# Designing a minibinder for a SiaC family protein

The target is a SiaC family regulatory phosphoprotein domain-containing protein from Cytophagales.

Target sequence: MNTLFIQNPDNLSIPDVVLDVKSGKCTISGNSYMENACNFYQTILDWLTIYTRKYQRKMQWDFHLGYYNSSSKKGLTNIIRKLSDYQSSGGQIEVNWYYFKDDLDMLEDVEDLMAYYQFKINAIAYATTYQETWLAKHKKTRALA

Starting binder: MVKLTKGERAYALKFIKIKARVIKKNSGIDLDLDLDEINKKYSDDQLFRLFESVSEIYKEVENQ

The predicted pose of the binder on its target:
């Protein structure tokens, strides 16, 4: 099986994904507000099903999301469910979930996942600037007026 | 005029809410924003300008 790499630099509604076969390091970063996130997250879930069936490697999952919509939240929840199931069967998992320090709703979502699945997630606050790319795009349009 | 997708409008509203909460906590200034009404009544351009204004205030107070 191959490393899963998804990058869409021209579409800010789709996060960047790197699921590395060799190291077991898995990252989802950016924003996720696609209208239909189901197919996108199903690709990730299918990879994870094959990976955990084929290998017994330690995985490290890093989530670094600024915003996700309700359909993306369903996909993310399903990923956490599969990681929890893998750990319950003897797999080694570390999950780091980076959240903006003032995004208390996201922290609550992470805490709810931990409580529901009885599954450790390291919630890591960050203070760096927001995603400024779409702001810069729209500022250019206004400046031309 | 700025045009926003549905997702970009939701993104802007989320971070306006977060930043307004911090502005109130750190400065005492209550912007008293009704985000449901803003979503209904504001054009894309009006929403983007509000996001810019709130973001500017937030930068001034975020580390207090």
């Amino acid at each position: 099986m191959n490393t899963l790499f998804i990058q869409n630099p021209d579409n800010l509604s789709i996060p960047d994904v790197v699921l590395d076969v060799k190291s077991g390091k898995c990252t989802i970063s950016g924003n996720s507000y696609m209208e239909n996130a189901c197919n996108f997250y199903q690709t990730i879930l299918d990879w994870l099903t094959i990976y955990t069936r084929k290998y017994q490697r330690k995985m490290q999952w890093d989530f670094h999301l600024g915003y996700y919509n309700s359909s993306s939240k369903k996909g993310l929840t399903n990923i956490i469910r599969k990681l929890s199931d893998y750990q319950s069967s003897g797999g080694q998992i570390e999950v780091n979930w980076y959240y903006f320090k003032d995004d208390l709703d996201m922290l609550e979502d992470v805490e709810d996942l931990m409580a529901y699945y009885q599954f450790k997630i390291n919630a890591i606050a960050y203070a760096t600037t927001y995603q400024e790319t779409w702001l810069a795009k729209h500022k250019k349009t206004r400046a031309l007026a | 005029m700025v045009k926003l997708t549905k997702g970009e409008r939701a993104y802007a509203l989320k971070f306006i809410k977060i930043k307004a909460r911090v502005i109130k906590k750190n400065s005492g200034i209550d912007l008293d924003l009704d985000l449901d009404e803003i979503n209904k009544k504001y054009s894309d351009d009006q929403l983007f300008r509000l996001f810019e204004s709130v973001s500017e205030i937030y930068k001034e107070v975020e580390n207090q």

Every structure and binding effect described here is computed rather than measured.

## 1. F15W

What happens to binding of the target when the binder carries F15W?

Predicted binding improves. In the binder's first helix, F15 rests against target G66. Tryptophan keeps that contact and also reaches target F100, T129 and Q131, so its larger ring probably fills space that phenylalanine leaves open. This variant becomes the parent sequence, the best design so far, on which further swaps are made and judged.

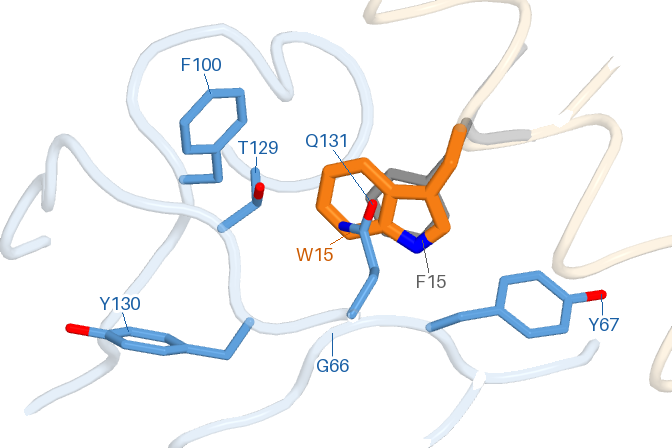
F15W, with the old side chain in gray, the new one in orange and target residues including G66, F100, T129 and Q131 in blue. Dashes in these pictures mark polar contacts in a single prediction; only those that persist from model to model count as bonds in the text.

## 2. V2I

Would you expect V2I to destabilise the binder–target complex?

No, predicted stability stays about the same. Both side chains lean on target R142 from the binder's opening loop, and the extra carbon finds no new partner. The swap is not kept.

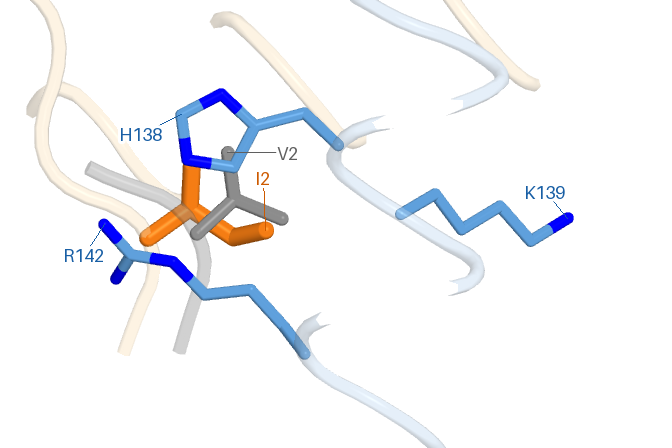
V2I beside target H138, K139 and R142.

## 3. I18V

Up, down or flat: how does I18V affect binding?

Flat, by prediction. Valine meets target F100, D102 and D103 from the first helix just as isoleucine does, suggesting that the smaller branched side chain is enough. The parent sequence keeps I18.

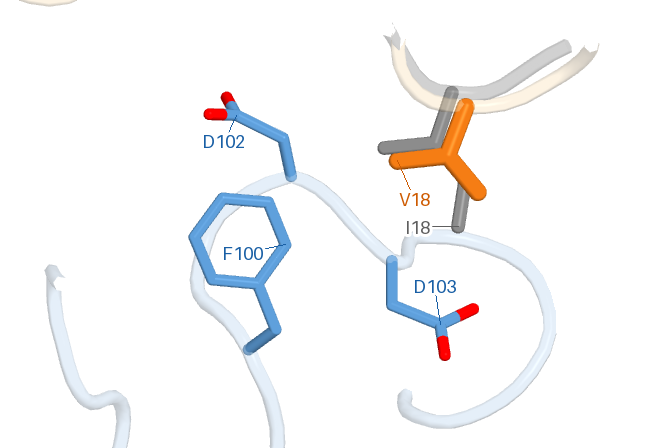
I18V with target F100, D102 and D103.

## 4. V2Q, A10W, W15S and F48Y

What happens to binding when V2Q, A10W, W15S and F48Y come together?

Predicted binding deteriorates sharply, and the binder sits differently. Serine gives up the tryptophan's contacts and only grazes target Y130. Binder position 48, in the third helix, leaves target W134, L135 and H138 for A143. Binder Q2 loses target R142, while position 10 stays against target Y67. Losing the large ring at 15 is a plausible cause, but no swap is isolated, and none is kept.

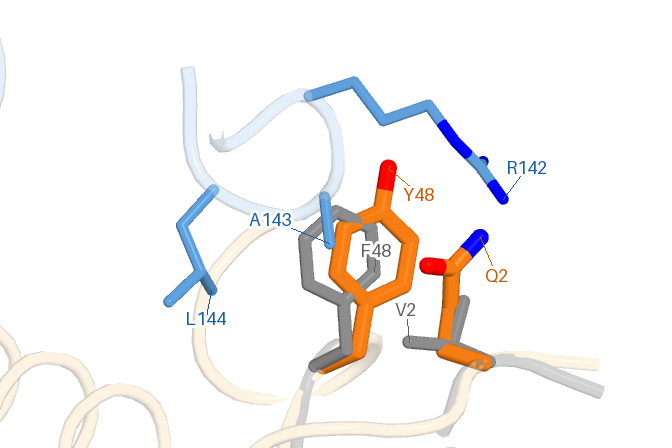
F48Y and V2Q near target R142, A143 and L144, with the old binder laid onto the new pose.

## 5. K3S, Y11A, I18H and R21L

Would you expect K3S, Y11A, I18H and R21L to destabilise the complex?

Yes, the predicted loss is large, and the binder can no longer be placed reliably. In the parent sequence, Y11 nestles among target N31, Y67, Q131 and W134, and I18 covers target F100, D102 and D103. Binder R21 hydrogen-bonds to the backbone of target D102, and K3 brushes target H138. With all these changed at once, this variant cannot show which matters most. It is dropped.

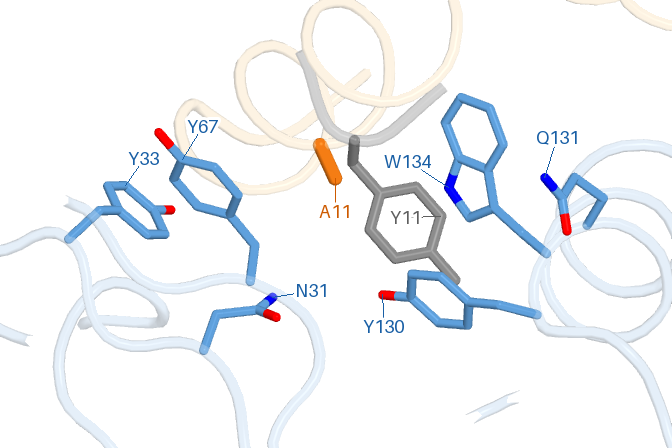
Y11A amid target N31, Y67, Q131 and W134.

## 6. V22Y

Does V22Y send binding up, send it down or leave it flat?

Down, in the prediction. Valine sits against target D102 from the first helix, whereas tyrosine only skims target K101 and D102. The salt bridge from binder K25 to target D102 also goes, as does the hydrogen bond from binder K19 to target Q131. In this sequence, the ring may unsettle its neighbours. The parent sequence stands.

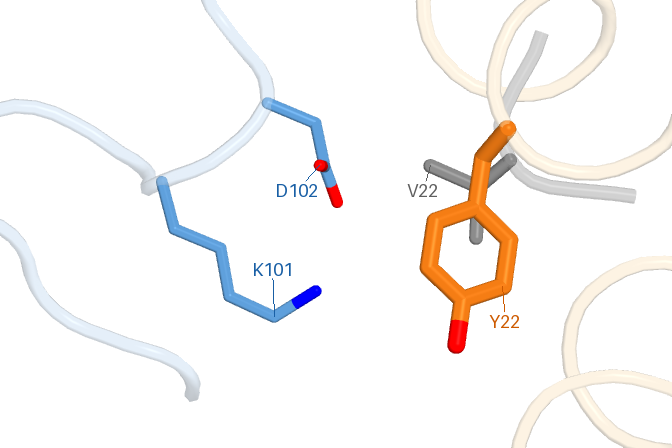
V22Y next to target K101 and D102.

## 7. Y11P, W15Q, F48L and R49K

How does binding respond to Y11P, W15Q, F48L and R49K?

Predicted binding deteriorates, and the binder shifts. Binder P11 loses target Y67 and W134, Q15 retains only target T129, and L48 only target L135. Binder position 49 no longer holds a positive charge near target R142, but any relief seems outweighed by the lost aromatic rings or by proline straining the first helix. These swaps are left behind.

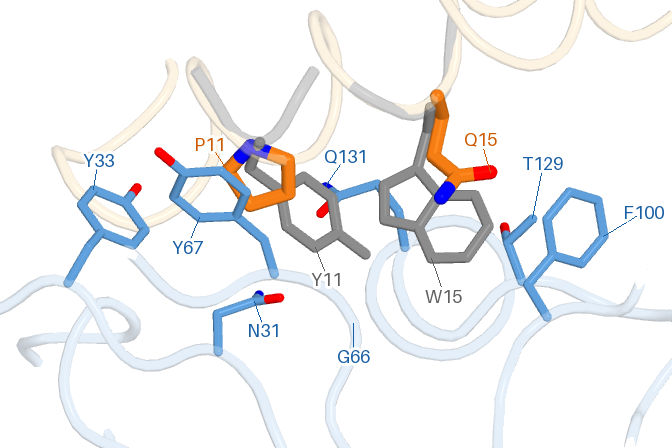
Y11P and W15Q with target N31, Y33, Y67, F100, T129 and Q131.

## 8. E52Y

Would you expect E52Y to make the complex less stable?

No, computed stability is about level. In the binder's third helix, E52 forms a salt bridge with target R142, while tyrosine finds no lasting partner. That bridge apparently contributes little overall. The parent sequence retains E52.

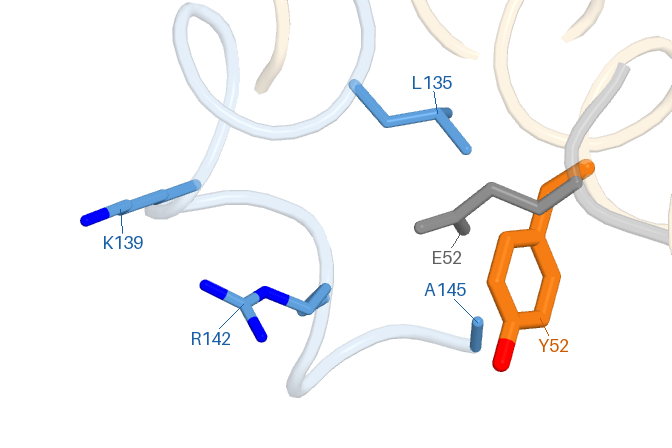
E52Y near target L135, K139 and R142.

## 9. I18H

Up, down or flat: where does I18H take binding?

Far down, by prediction, with no dependable placement of the binder. Isoleucine fits against target F100, D102 and D103, and valine serves equally well, so histidine's broader, polar ring probably suits this spot poorly. This swap could by itself account for the result of variant 5. It is not kept.

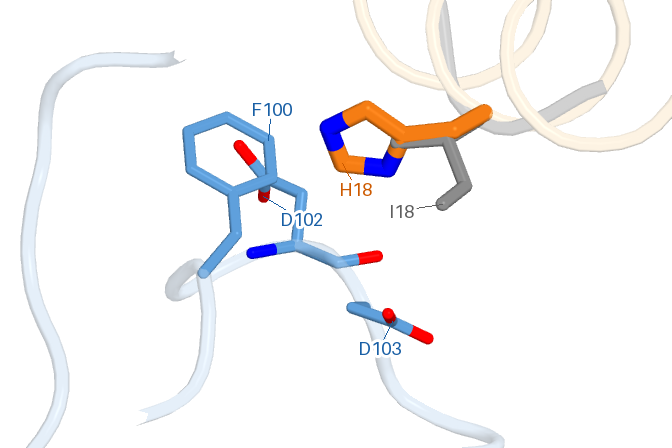
I18H by target F100, D102 and D103, with the variant laid onto the earlier design's pose.

## 10. V2E, A10Y, R21N and E52Y

What happens to binding when the binder carries V2E, A10Y, R21N and E52Y?

Predicted binding weakens. The short N21 loses arginine's hydrogen bond to the backbone of target D102, and binder position 2 moves from target R142 to T141. Binder Y10 still meets target Y67, and Y52 touches target K139. Hydrogen bonds to target H138 and Q131 vanish elsewhere. Since E52Y alone is neutral, the other swaps or the combination are the likelier cause. None carries forward.

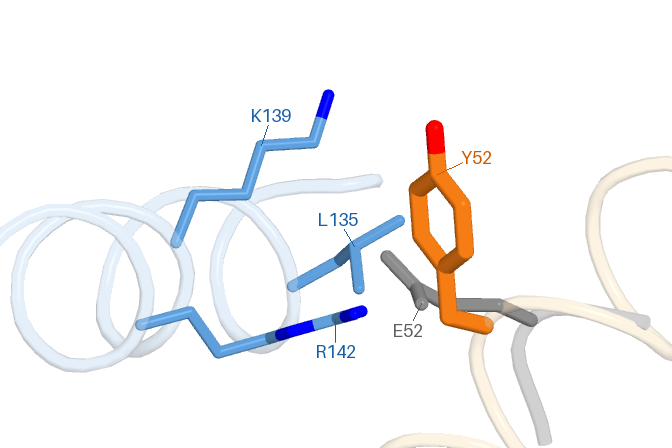
E52Y alongside target L135, K139 and R142.

## 11. L4F, G7D, W15Q and F48Y

Would you expect L4F, G7D, W15Q and F48Y to destabilise the complex?

Yes, the modelled complex is much less stable. Binder D7 gains hydrogen bonds to target Y67 and N69, where glycine makes only glancing contact with the target. However, binder F4 and Y48 both lose target W134, and Q15 trades the tryptophan's broad footprint for target Y130. The new polar bonds seem unable to repay the lost packing. The parent sequence is unchanged.

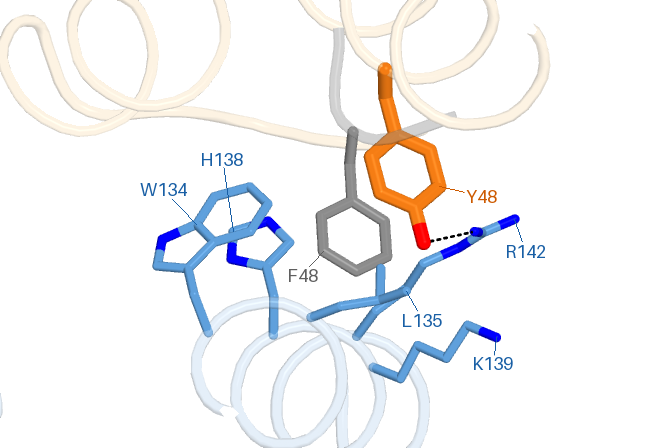
F48Y with target W134, L135, H138 and R142.

## 12. V2I, E8D, I18V and Q64R

Is binding up, down or flat with V2I, E8D, I18V and Q64R?

Up, according to the prediction. In the first helix, the shorter D8 hydrogen-bonds to target Y33 instead of H138, and binder Y11 gains contact with Y33 too. Binder I2 stays on target R142, V18 holds target F100 and D102 but loses D103, and position 64 has no lasting contact either way. V2I and I18V are each neutral alone, which makes E8D a plausible but unproven contributor. All four swaps enter the parent sequence.

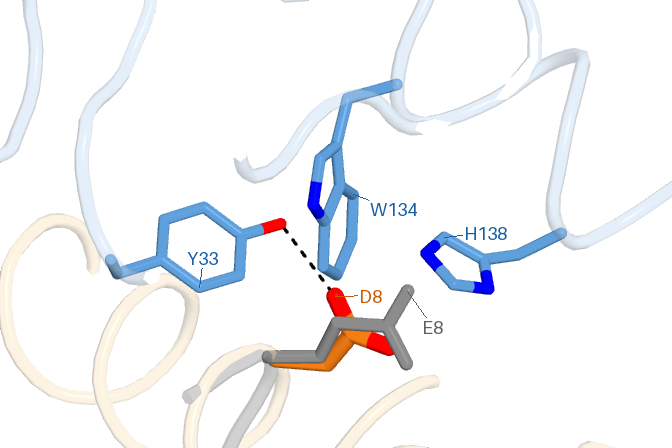
E8D among target Y33, W134 and H138.

## 13. F48M

What does F48M do to binding of the target?

Predicted binding stays about level. Methionine keeps the contacts with target W134 and H138 while giving up L135 and K139. A flexible hydrophobic chain seems an adequate substitute for the ring. The parent sequence keeps F48.

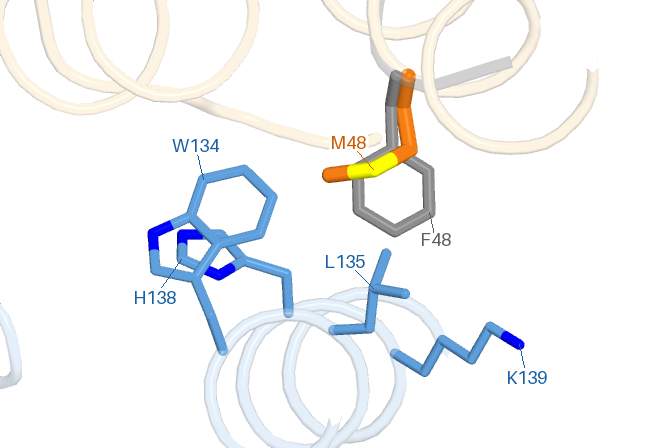
F48M facing target W134, L135, H138 and K139.

## 14. Y11E

Would you expect Y11E to destabilise the complex?

Yes, predicted stability falls steeply. Tyrosine lies among target N31, Y33, Y67 and W134. Glutamate hydrogen-bonds to N31 and forms a salt bridge with target K137, but loses Y33, and binder W15 parts from target F100. A charge is probably a poor replacement for a ring in such aromatic surroundings. The swap is discarded.

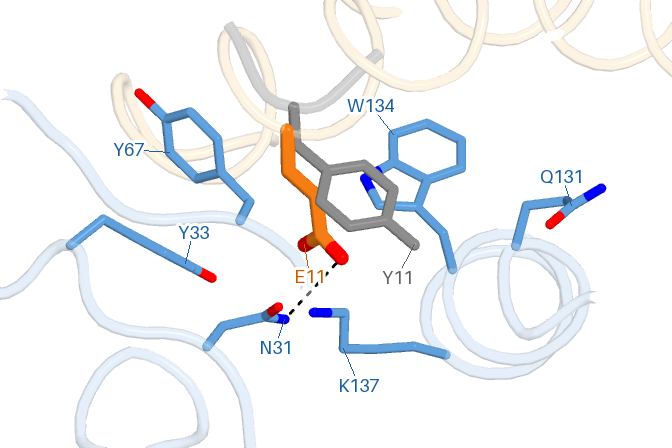
Y11E with target N31, Y33, Y67, W134 and K137.

## 15. R21P

Up, down or flat: how does R21P affect binding?

Far down, as modelled. Binder R21, which now forms a salt bridge with target D105, gives way to a proline with no stable partner. The binder shifts, losing contacts with target N31, Y33 and Y67. Proline cannot donate a backbone hydrogen bond, so it may distort the first helix as well as remove the bridge. R21 stays.

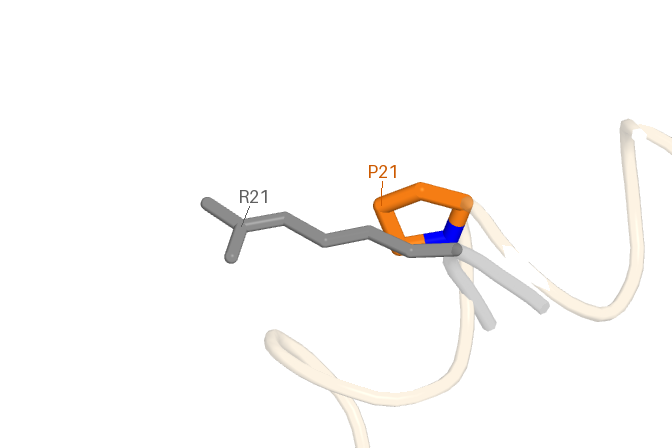
R21P, with the old binder laid onto the new pose and no target residue close enough to draw.

## 16. V22Y

What happens to binding when the current parent sequence carries V22Y?

Predicted binding improves. Tyrosine settles against target K101, replacing valine's contact with D102. Binder Y11 gains target Q131, and binder Y58 meets target T129 and hydrogen-bonds to its backbone. The same swap is unfavourable in variant 6, so the changes from variant 12 apparently let the ring fit, though which of them does so is unknown. Y22 joins the parent sequence.

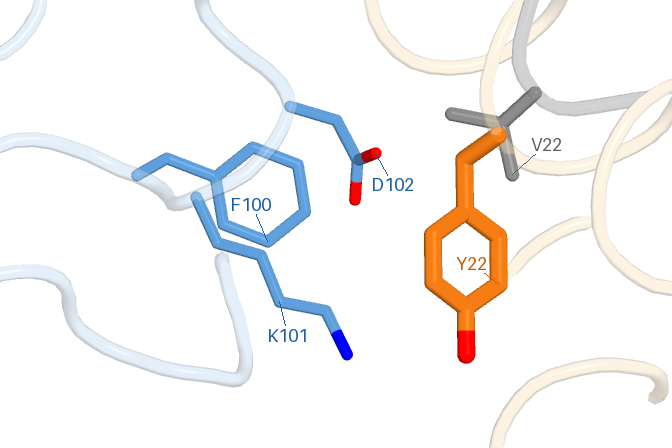
V22Y beside target F100, K101 and D102.

## 17. Y11T

Would you expect Y11T to weaken the complex?

Yes, the predicted weakening is large. Threonine still touches target Y67 and W134 but loses N31, Y33 and Q131, and binder L4 comes away from target W134 and H138. Threonine is uncharged, which suggests that the missing ring also matters in Y11E. The parent sequence keeps Y11.

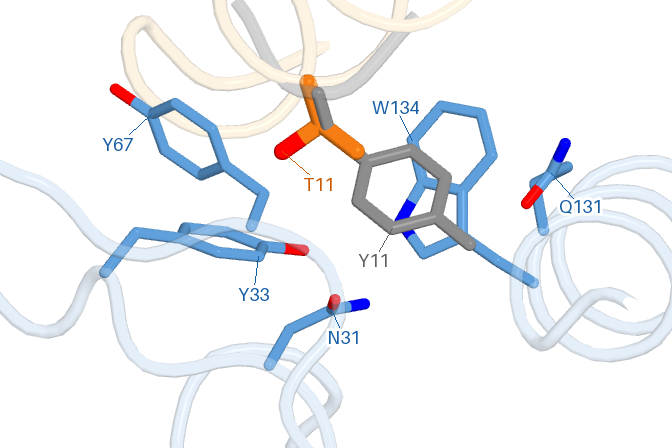
Y11T amid target N31, Y33, Y67, Q131 and W134.

## 18. I2F, Y11W, Y22R and F48Y

Is binding up, down or flat with I2F, Y11W, Y22R and F48Y?

Far down, by prediction. Binder W11 keeps the tyrosine's partners and adds a hydrogen bond to target N31. Binder F2 spreads onto target H138 and T141, and Y48 hydrogen-bonds to the target backbone at L135 and K139. Binder R22 pairs with target D102 but lies near the like-charged target K101, while binder K25 loses its own bridge to D102. These contacts do not readily explain so large a drop. The variant is set aside.

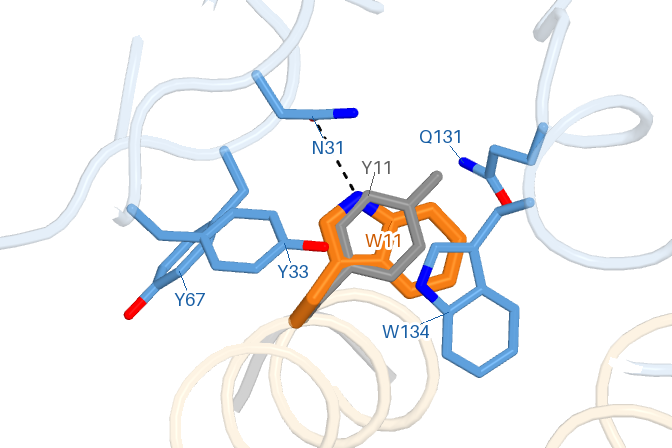
Y11W surrounded by target N31, Y33, Y67, Q131 and W134.

## What does this target want from a binder?

The best design is variant 16, which carries V2I, E8D, F15W, I18V, V22Y and Q64R and is predicted to bind far better than the starting binder.

Final sequence: MIKLTKGDRAYALKWIKVKARYIKKNSGIDLDLDLDEINKKYSDDQLFRLFESVSEIYKEVENR

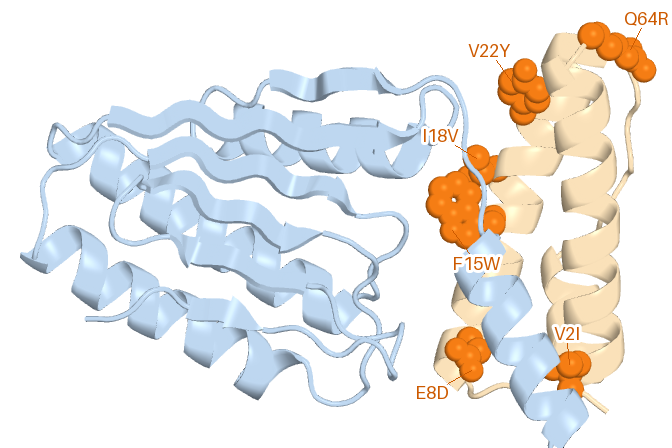
The whole final complex, with the target in pale blue, the binder in pale orange and side chains that differ from the start as orange spheres.

The predictions favor large aromatic anchors on the binder's first helix: tyrosine at 11, among target Y33, Y67 and W134, and tryptophan at 15, against target G66, F100, T129 and Q131. Position 18 suits valine or isoleucine beside target F100. Tyrosine at 22 helps only in the sequence that also carries I2, D8, V18 and R64.

Around these anchors, binder K14, K17 and K25 pair with the target's acidic D103, D105 and D102, although their individual worth is untested, and binder D8 hydrogen-bonds to target Y33. On the third helix, position 48 accepts hydrophobic phenylalanine or methionine against target W134 and H138, while the salt bridge at 52 appears dispensable.

The predictions argue against small or charged residues at 11, histidine at 18 and proline at 21. Smaller polar residues at 15 and tyrosine at 48 are also suspect, though they appear only alongside other swaps. Overall, the modelled complexes favor preserving aromatic packing over trading it for extra hydrogen bonds or salt bridges.